Scientist: A glutamate in one of the target's loops has several binder residues gathered around it. The target is the 4-fold beta flower protein from Campylobacterales, and the binder is a nanobody, numbered sequentially rather than by an antibody scheme.

The target sequence is: MIKIFYWNGKYFGFIKNGNLFSSTSEYLGWIDNDGTVWNKDGHYVGEQVEENYILRKTNKIKPMSRMPKMTPMSPMSPMSPMNKMGKMGRMGWIDALDDFQNQDN

The starting nanobody is: QVQLVESGGGLVQAGDSLRLSCAASGRINSIYAMAWFRQAPGKEREFVAAITRLGSSTYYADSVRGRFTISKDNAKNTVNLRMNSLKSEDTAIYYCAAIEDEYELSEIRASNADYWGQGTQVTVSS

How do they meet?

Colleague: The structures and every shift in binding come from computation, not experiment. That glutamate is the target's Glu51, held mainly by the nanobody's CDR2 loop. CDR1 lies against target Asn17, Gly18 and Asn33, while CDR3 meets the target's first strand, Met1 to Lys3.

Scientist: The first round is E102L, in CDR3. What happens?

Colleague: It comes out far behind in the prediction. The binder's Glu102 hydrogen-bonds to target Asn52 and the backbone of Lys3, whereas the leucine variant cannot be placed reliably. A hydrocarbon side chain cannot form those bonds, which probably explains the loss.

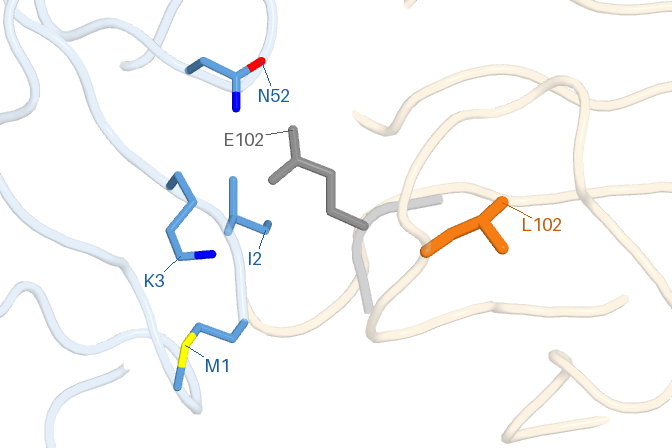
E102L is overlaid on the earlier pose, with the old side chain gray, the new one orange, and target Met1, Ile2, Lys3 and Asn52 blue. The close-ups each come from a single predicted structure, whose polar contacts are dashed; the text goes by what most predictions agree on, which may be fewer bonds.

Scientist: What about Y32M in CDR1 with L54W in CDR2?

Colleague: The pair is computed to be strongly unfavorable. Binder Tyr32 rests against target Ile2 and Glu51, and binder Leu54 against Gln48, Val49 and Glu51. No dependable arrangement emerges after the swaps. Tryptophan may be too bulky there, but either change could be responsible.

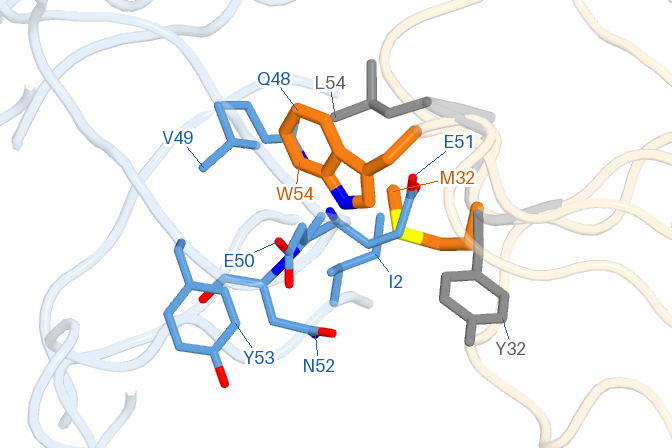
L54W and Y32M are overlaid on the earlier pose near target Ile2, Gln48 and Glu51.

Scientist: And I28D, S30G and R53S together?

Colleague: They come out behind in the prediction. Binder Asp28 trades isoleucine's packing against target Asn33 for a hydrogen bond. Gly30 gives up serine's contact with target Asn17 and only grazes Ile2 and Gly18. Ser53 keeps a backbone bond to target Glu51 but loses the long arginine's bonds to Gln48 and the Asn33 backbone. Binder Ser56 gains a bond to Glu51, apparently too little to compensate.

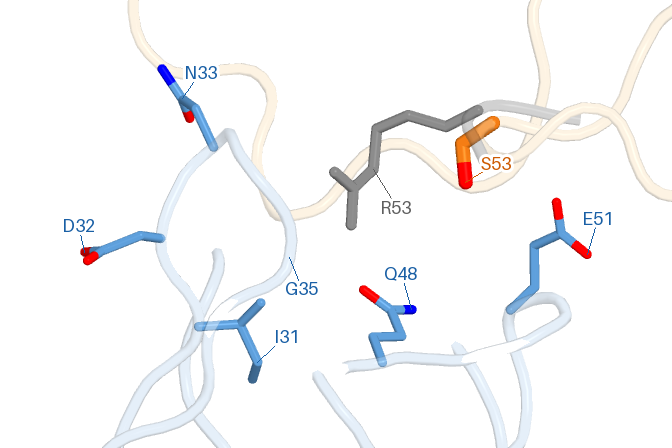
R53S is shown with target Asn33, Gln48 and Glu51.

Scientist: How do N29F, T52G and R53L fare?

Colleague: The prediction puts them far behind, with no trustworthy placement. Binder Asn29 hydrogen-bonds to the backbone of target Ile31, Thr52 to target Glu51, and Arg53 to target Asn33 and Gln48. Removing all those polar side chains plausibly costs too much, though their shares cannot be separated.

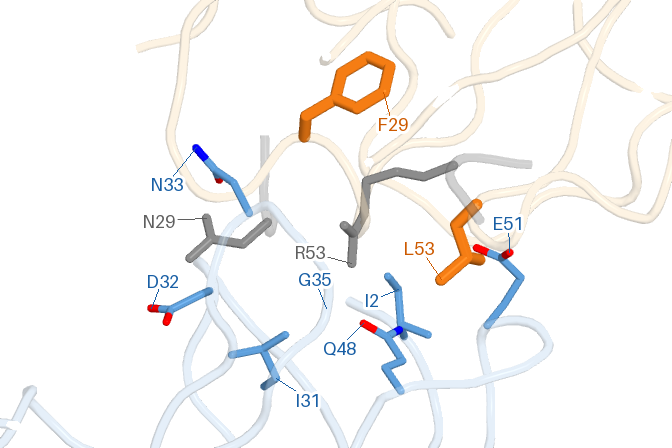
R53L and N29F are overlaid on the earlier pose beside target Ile31, Asn33 and Gln48.

Scientist: What does I28A do alone?

Colleague: It is computed to be unfavorable, so the starting sequence is still the working design. Alanine keeps the backbone hydrogen bond to target Asn33 but no longer lies snugly against that residue. This suggests that isoleucine's larger side chain supplies useful surface contact, even with a polar partner.

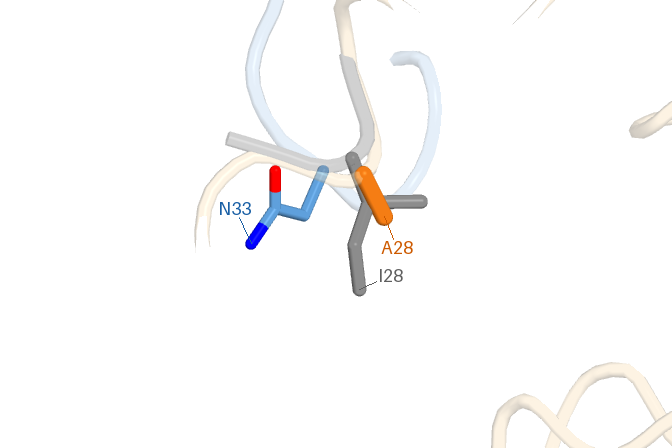
I28A is shown beside target Asn33.

Scientist: And Y32T alone?

Colleague: That comes out ahead in the prediction and becomes the working design. The smaller threonine still touches target Ile2 but gives up tyrosine's contact with Glu51. Meanwhile binder Ser56 settles against Glu51 and hydrogen-bonds to it through both backbone and side chain. The benefit may therefore be indirect, with a CDR1 change letting CDR2 engage the glutamate more fully.

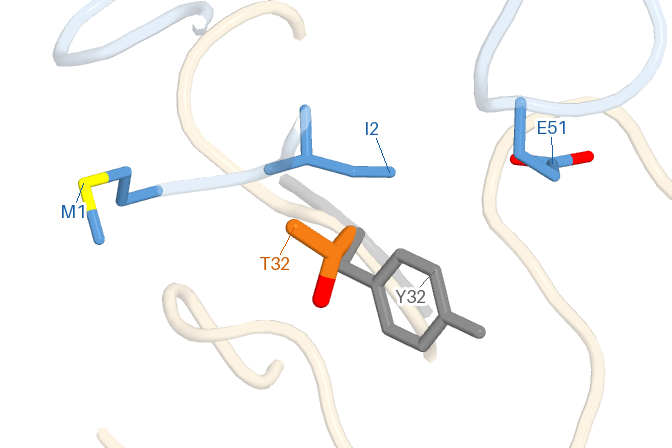
Y32T is shown with target Met1, Ile2 and Glu51.

Scientist: From there, what comes of S56T with E102P?

Colleague: They are computed to be very unfavorable, and the binding geometry becomes uncertain. Ser56 has those new bonds to target Glu51, which an added methyl might crowd. Binder Glu102, besides its side-chain bonds, now pairs backbone to backbone with target Met1. Proline lacks both the carboxylate and a backbone amide hydrogen, so it could upset that whole arrangement.

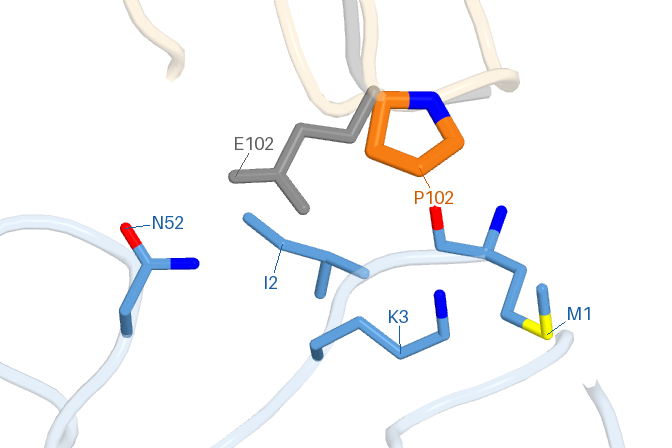
E102P is overlaid on the earlier pose by target Met1, Lys3 and Asn52.

Scientist: What does the round with I28V and T52I give?

Colleague: It lands far behind the working design in the prediction, without a reliable docking. Valine shortens the side chain resting on target Asn33, and isoleucine removes the hydroxyl that binder Thr52 offers to target Glu51. A carboxylate generally needs hydrogen-bond donors when covered, so that loss is a reasonable suspect, though it is not isolated.

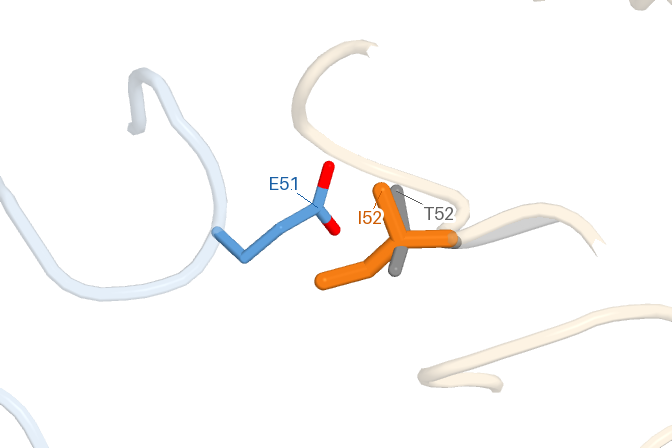
T52I is overlaid on the earlier pose next to target Glu51.

Scientist: How about N29G with D101F?

Colleague: This pair is computed to be highly unfavorable. Binder Asn29 and Asp101 both hydrogen-bond to the target's backbone, at Ile31 and Met1 respectively. Neither replacement has a side chain able to do so, and glycine may also loosen CDR1. The variant's own contacts are too uncertain to describe.

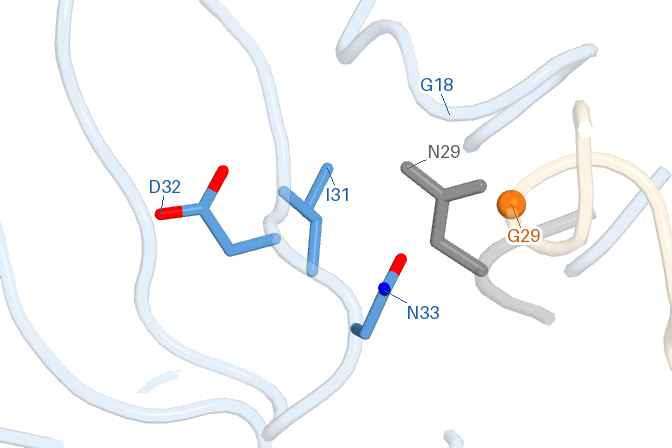
N29G is shown with target Gly18, Ile31 and Asn33.

Scientist: And N29Y with L54F?

Colleague: Together they are computed to be favorable, and both join Thr32 in the working design. Binder Tyr29 loses the bond to target Ile31 but spreads across Asn17, Gly18 and Asn33, keeping its backbone bond to Asn33. Binder Phe54 exchanges target Val49 for Gly35 while staying on Gln48 and Glu51. Nearby, binder Arg53 loses its bond to target Gln48 and gains one to the Asp32 backbone. Flat rings may suit the exposed backbone around these glycines, but neither swap can take the credit alone.

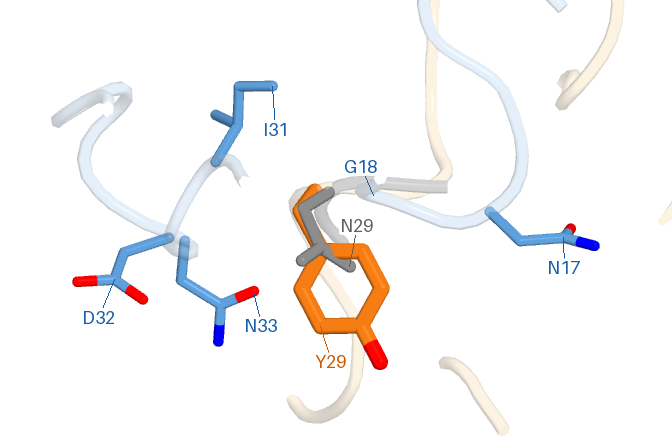
N29Y is shown with target Asn17, Gly18 and Asn33.

Scientist: What happens with F54L, G55S and D101Y?

Colleague: They come out far behind in the prediction, leaving no clear bound structure. Leucine takes away the ring lying against target Gly35, and tyrosine replaces the aspartate bonded to target Met1. Binder Gly55 bonds to target Glu51 through its backbone, perhaps in a shape that serine adopts less easily. Since Leu54 is tolerated in earlier designs, the other swaps are likelier causes.

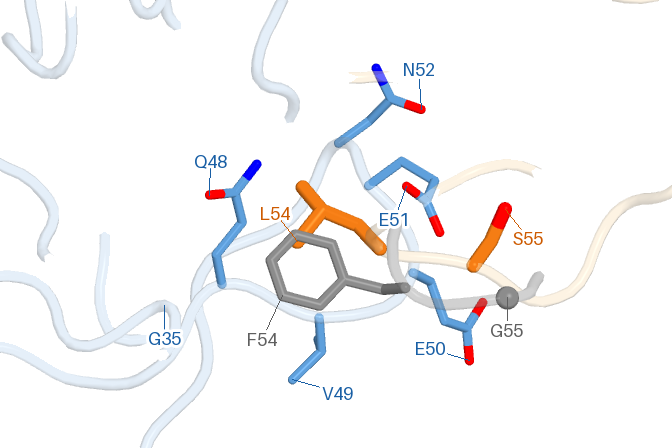
F54L and G55S are overlaid on the earlier pose near target Gly35, Gln48 and Glu51.

Scientist: What about T32Y by itself?

Colleague: The reversal is computed to be strongly unfavorable, so Thr32 stays. Threonine sits against target Ile2, while the tyrosine variant finds no convincing placement. The starting design accommodates this same tyrosine, so its effect seems to depend on the rest of the binder, which now has Tyr29 and Phe54. The contacts do not explain so large a drop.

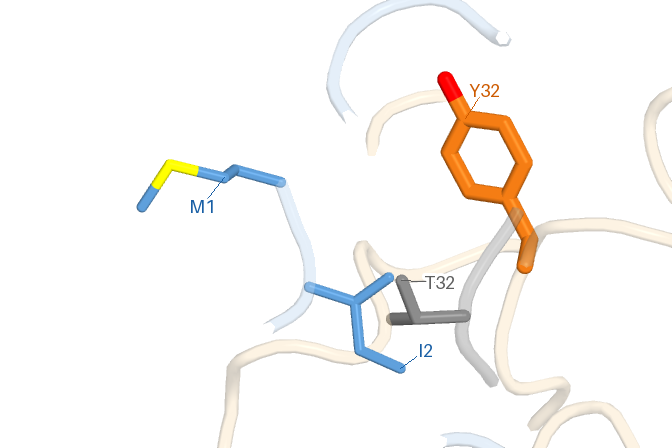
T32Y is overlaid on the earlier pose beside target Met1 and Ile2.

Scientist: How does I28L with Y29E turn out?

Colleague: Far behind in the prediction, with the complex poorly defined. Binder Ile28 and Tyr29 both lean on target Asn33 and bond to it through their backbones. Leucine changes the branching, and glutamate replaces a broad ring with a negative charge near target Asp32. Poorer fit and repulsion are both possible.

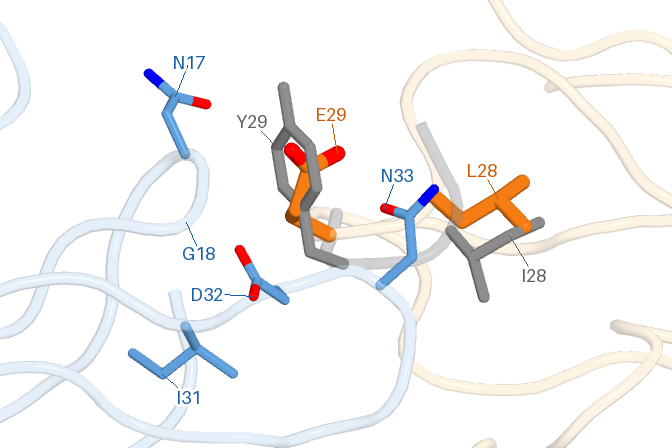
Y29E and I28L are shown with target Asn17, Asp32 and Asn33.

Scientist: And F54Y with G55L, both in CDR2?

Colleague: That combination is computed to be very unfavorable, and its position on the target is unresolved. Both original residues make backbone hydrogen bonds to target Glu51. A leucine in place of glycine could distort that stretch, or tyrosine's hydroxyl could be buried without a partner.

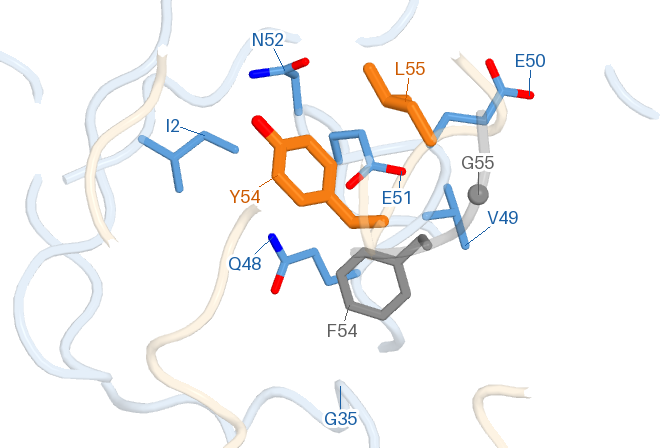
F54Y and G55L are overlaid on the earlier pose by target Gln48, Glu50 and Glu51.

Scientist: What of I28T, Y29N and S56G?

Colleague: In the prediction they fall far behind, with no credible fit. The CDR1 swaps shrink the side chains covering target Asn33, and glycine removes the serine hydroxyl bonded to target Glu51. Asn29 is tolerated earlier, so the trouble may come from weakening both patches at once.

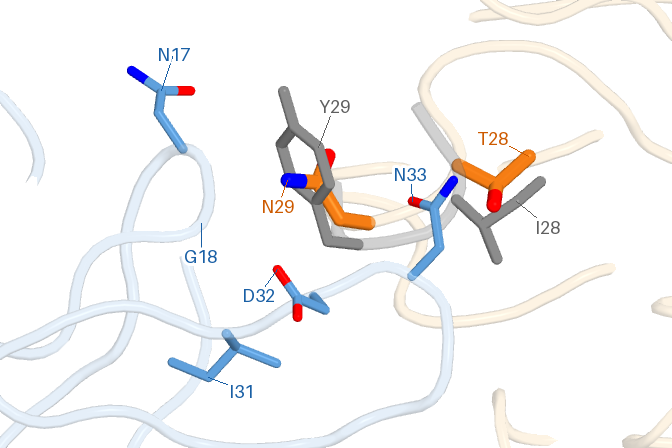
Y29N and I28T are overlaid on the earlier pose near target Asn17, Gly18 and Asn33.

Scientist: How do S30V, T32Y and E102D fare?

Colleague: They come out ahead in the prediction, and all are kept. Binder Ser30 has no stable contact by this stage, whereas Val30 rests on target Asn17. Tyr32 touches target Glu51 as well as Ile2. Asp102 preserves glutamate's contacts and adds packing and a salt bridge with target Lys3, so the shorter acid may position its charge better. Binder Tyr29 also reaches target Asp32.

In exchange, the binder loses Arg53's bond to target Asp32, Phe54's contact with Gly35 and Ser56's backbone bond to Glu51. Because T32Y alone is computed to be strongly unfavorable in this same design, one or both companion swaps appear to compensate for it.

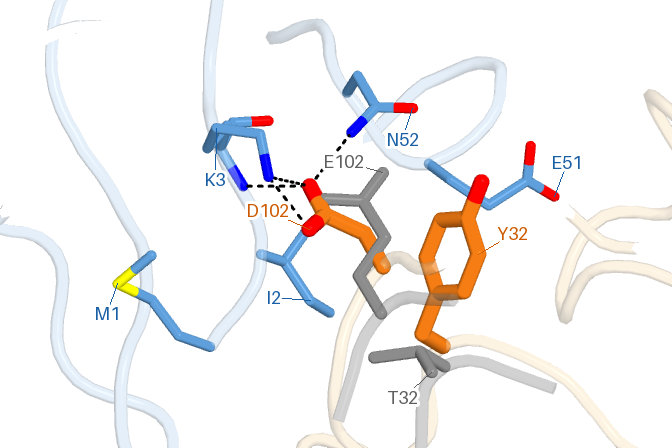
E102D and T32Y are shown with target Ile2, Lys3, Glu51 and Asn52.

Scientist: Which design is best overall?

Colleague: That one, which comes out far ahead of the start in the prediction and has a confidently modelled interface. It carries N29Y, S30V, L54F and E102D, with position 32 back at tyrosine.

Its sequence is: QVQLVESGGGLVQAGDSLRLSCAASGRIYVIYAMAWFRQAPGKEREFVAAITRFGSSTYYADSVRGRFTISKDNAKNTVNLRMNSLKSEDTAIYYCAAIEDDYELSEIRASNADYWGQGTQVTVSS

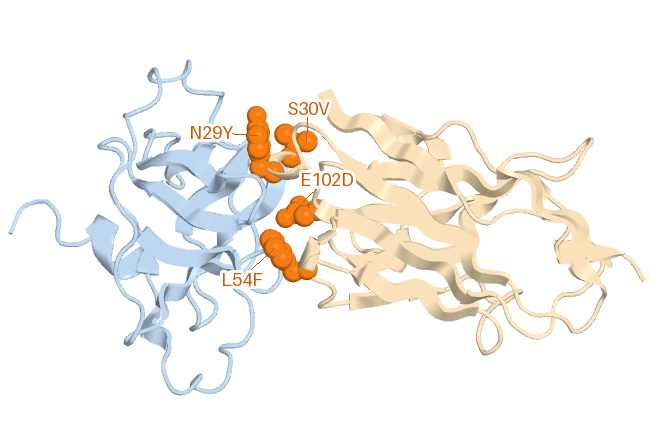
The whole final complex is shown with the target pale blue, the binder pale orange and the side chains that differ from the start as orange spheres.

Scientist: So what does this target want from a binder?

Colleague: The predictions favor hydrogen-bond donors around target Glu51, supplied by the binder's Thr52 and Ser56 hydroxyls and the backbone between them, with Phe54 adding a ring and Gly55 staying small. Around target Asn33 and Asn17, they favor packing from binder Ile28, Tyr29 and Val30, with Arg53 reaching the target's backbone. Along the target's first strand, they favor acids at binder positions 101 and 102, where Asp102 pairs with target Lys3.

They disfavor leucine at 102 and trimming Ile28 to alanine. Less certainly, because those swaps come in groups, they disfavor removing CDR2's polar side chains, enlarging Gly55 or putting a ring at 101. Binder position 32 touches target Ile2 as either threonine or tyrosine, and which of them the predictions accept depends on the swaps around it.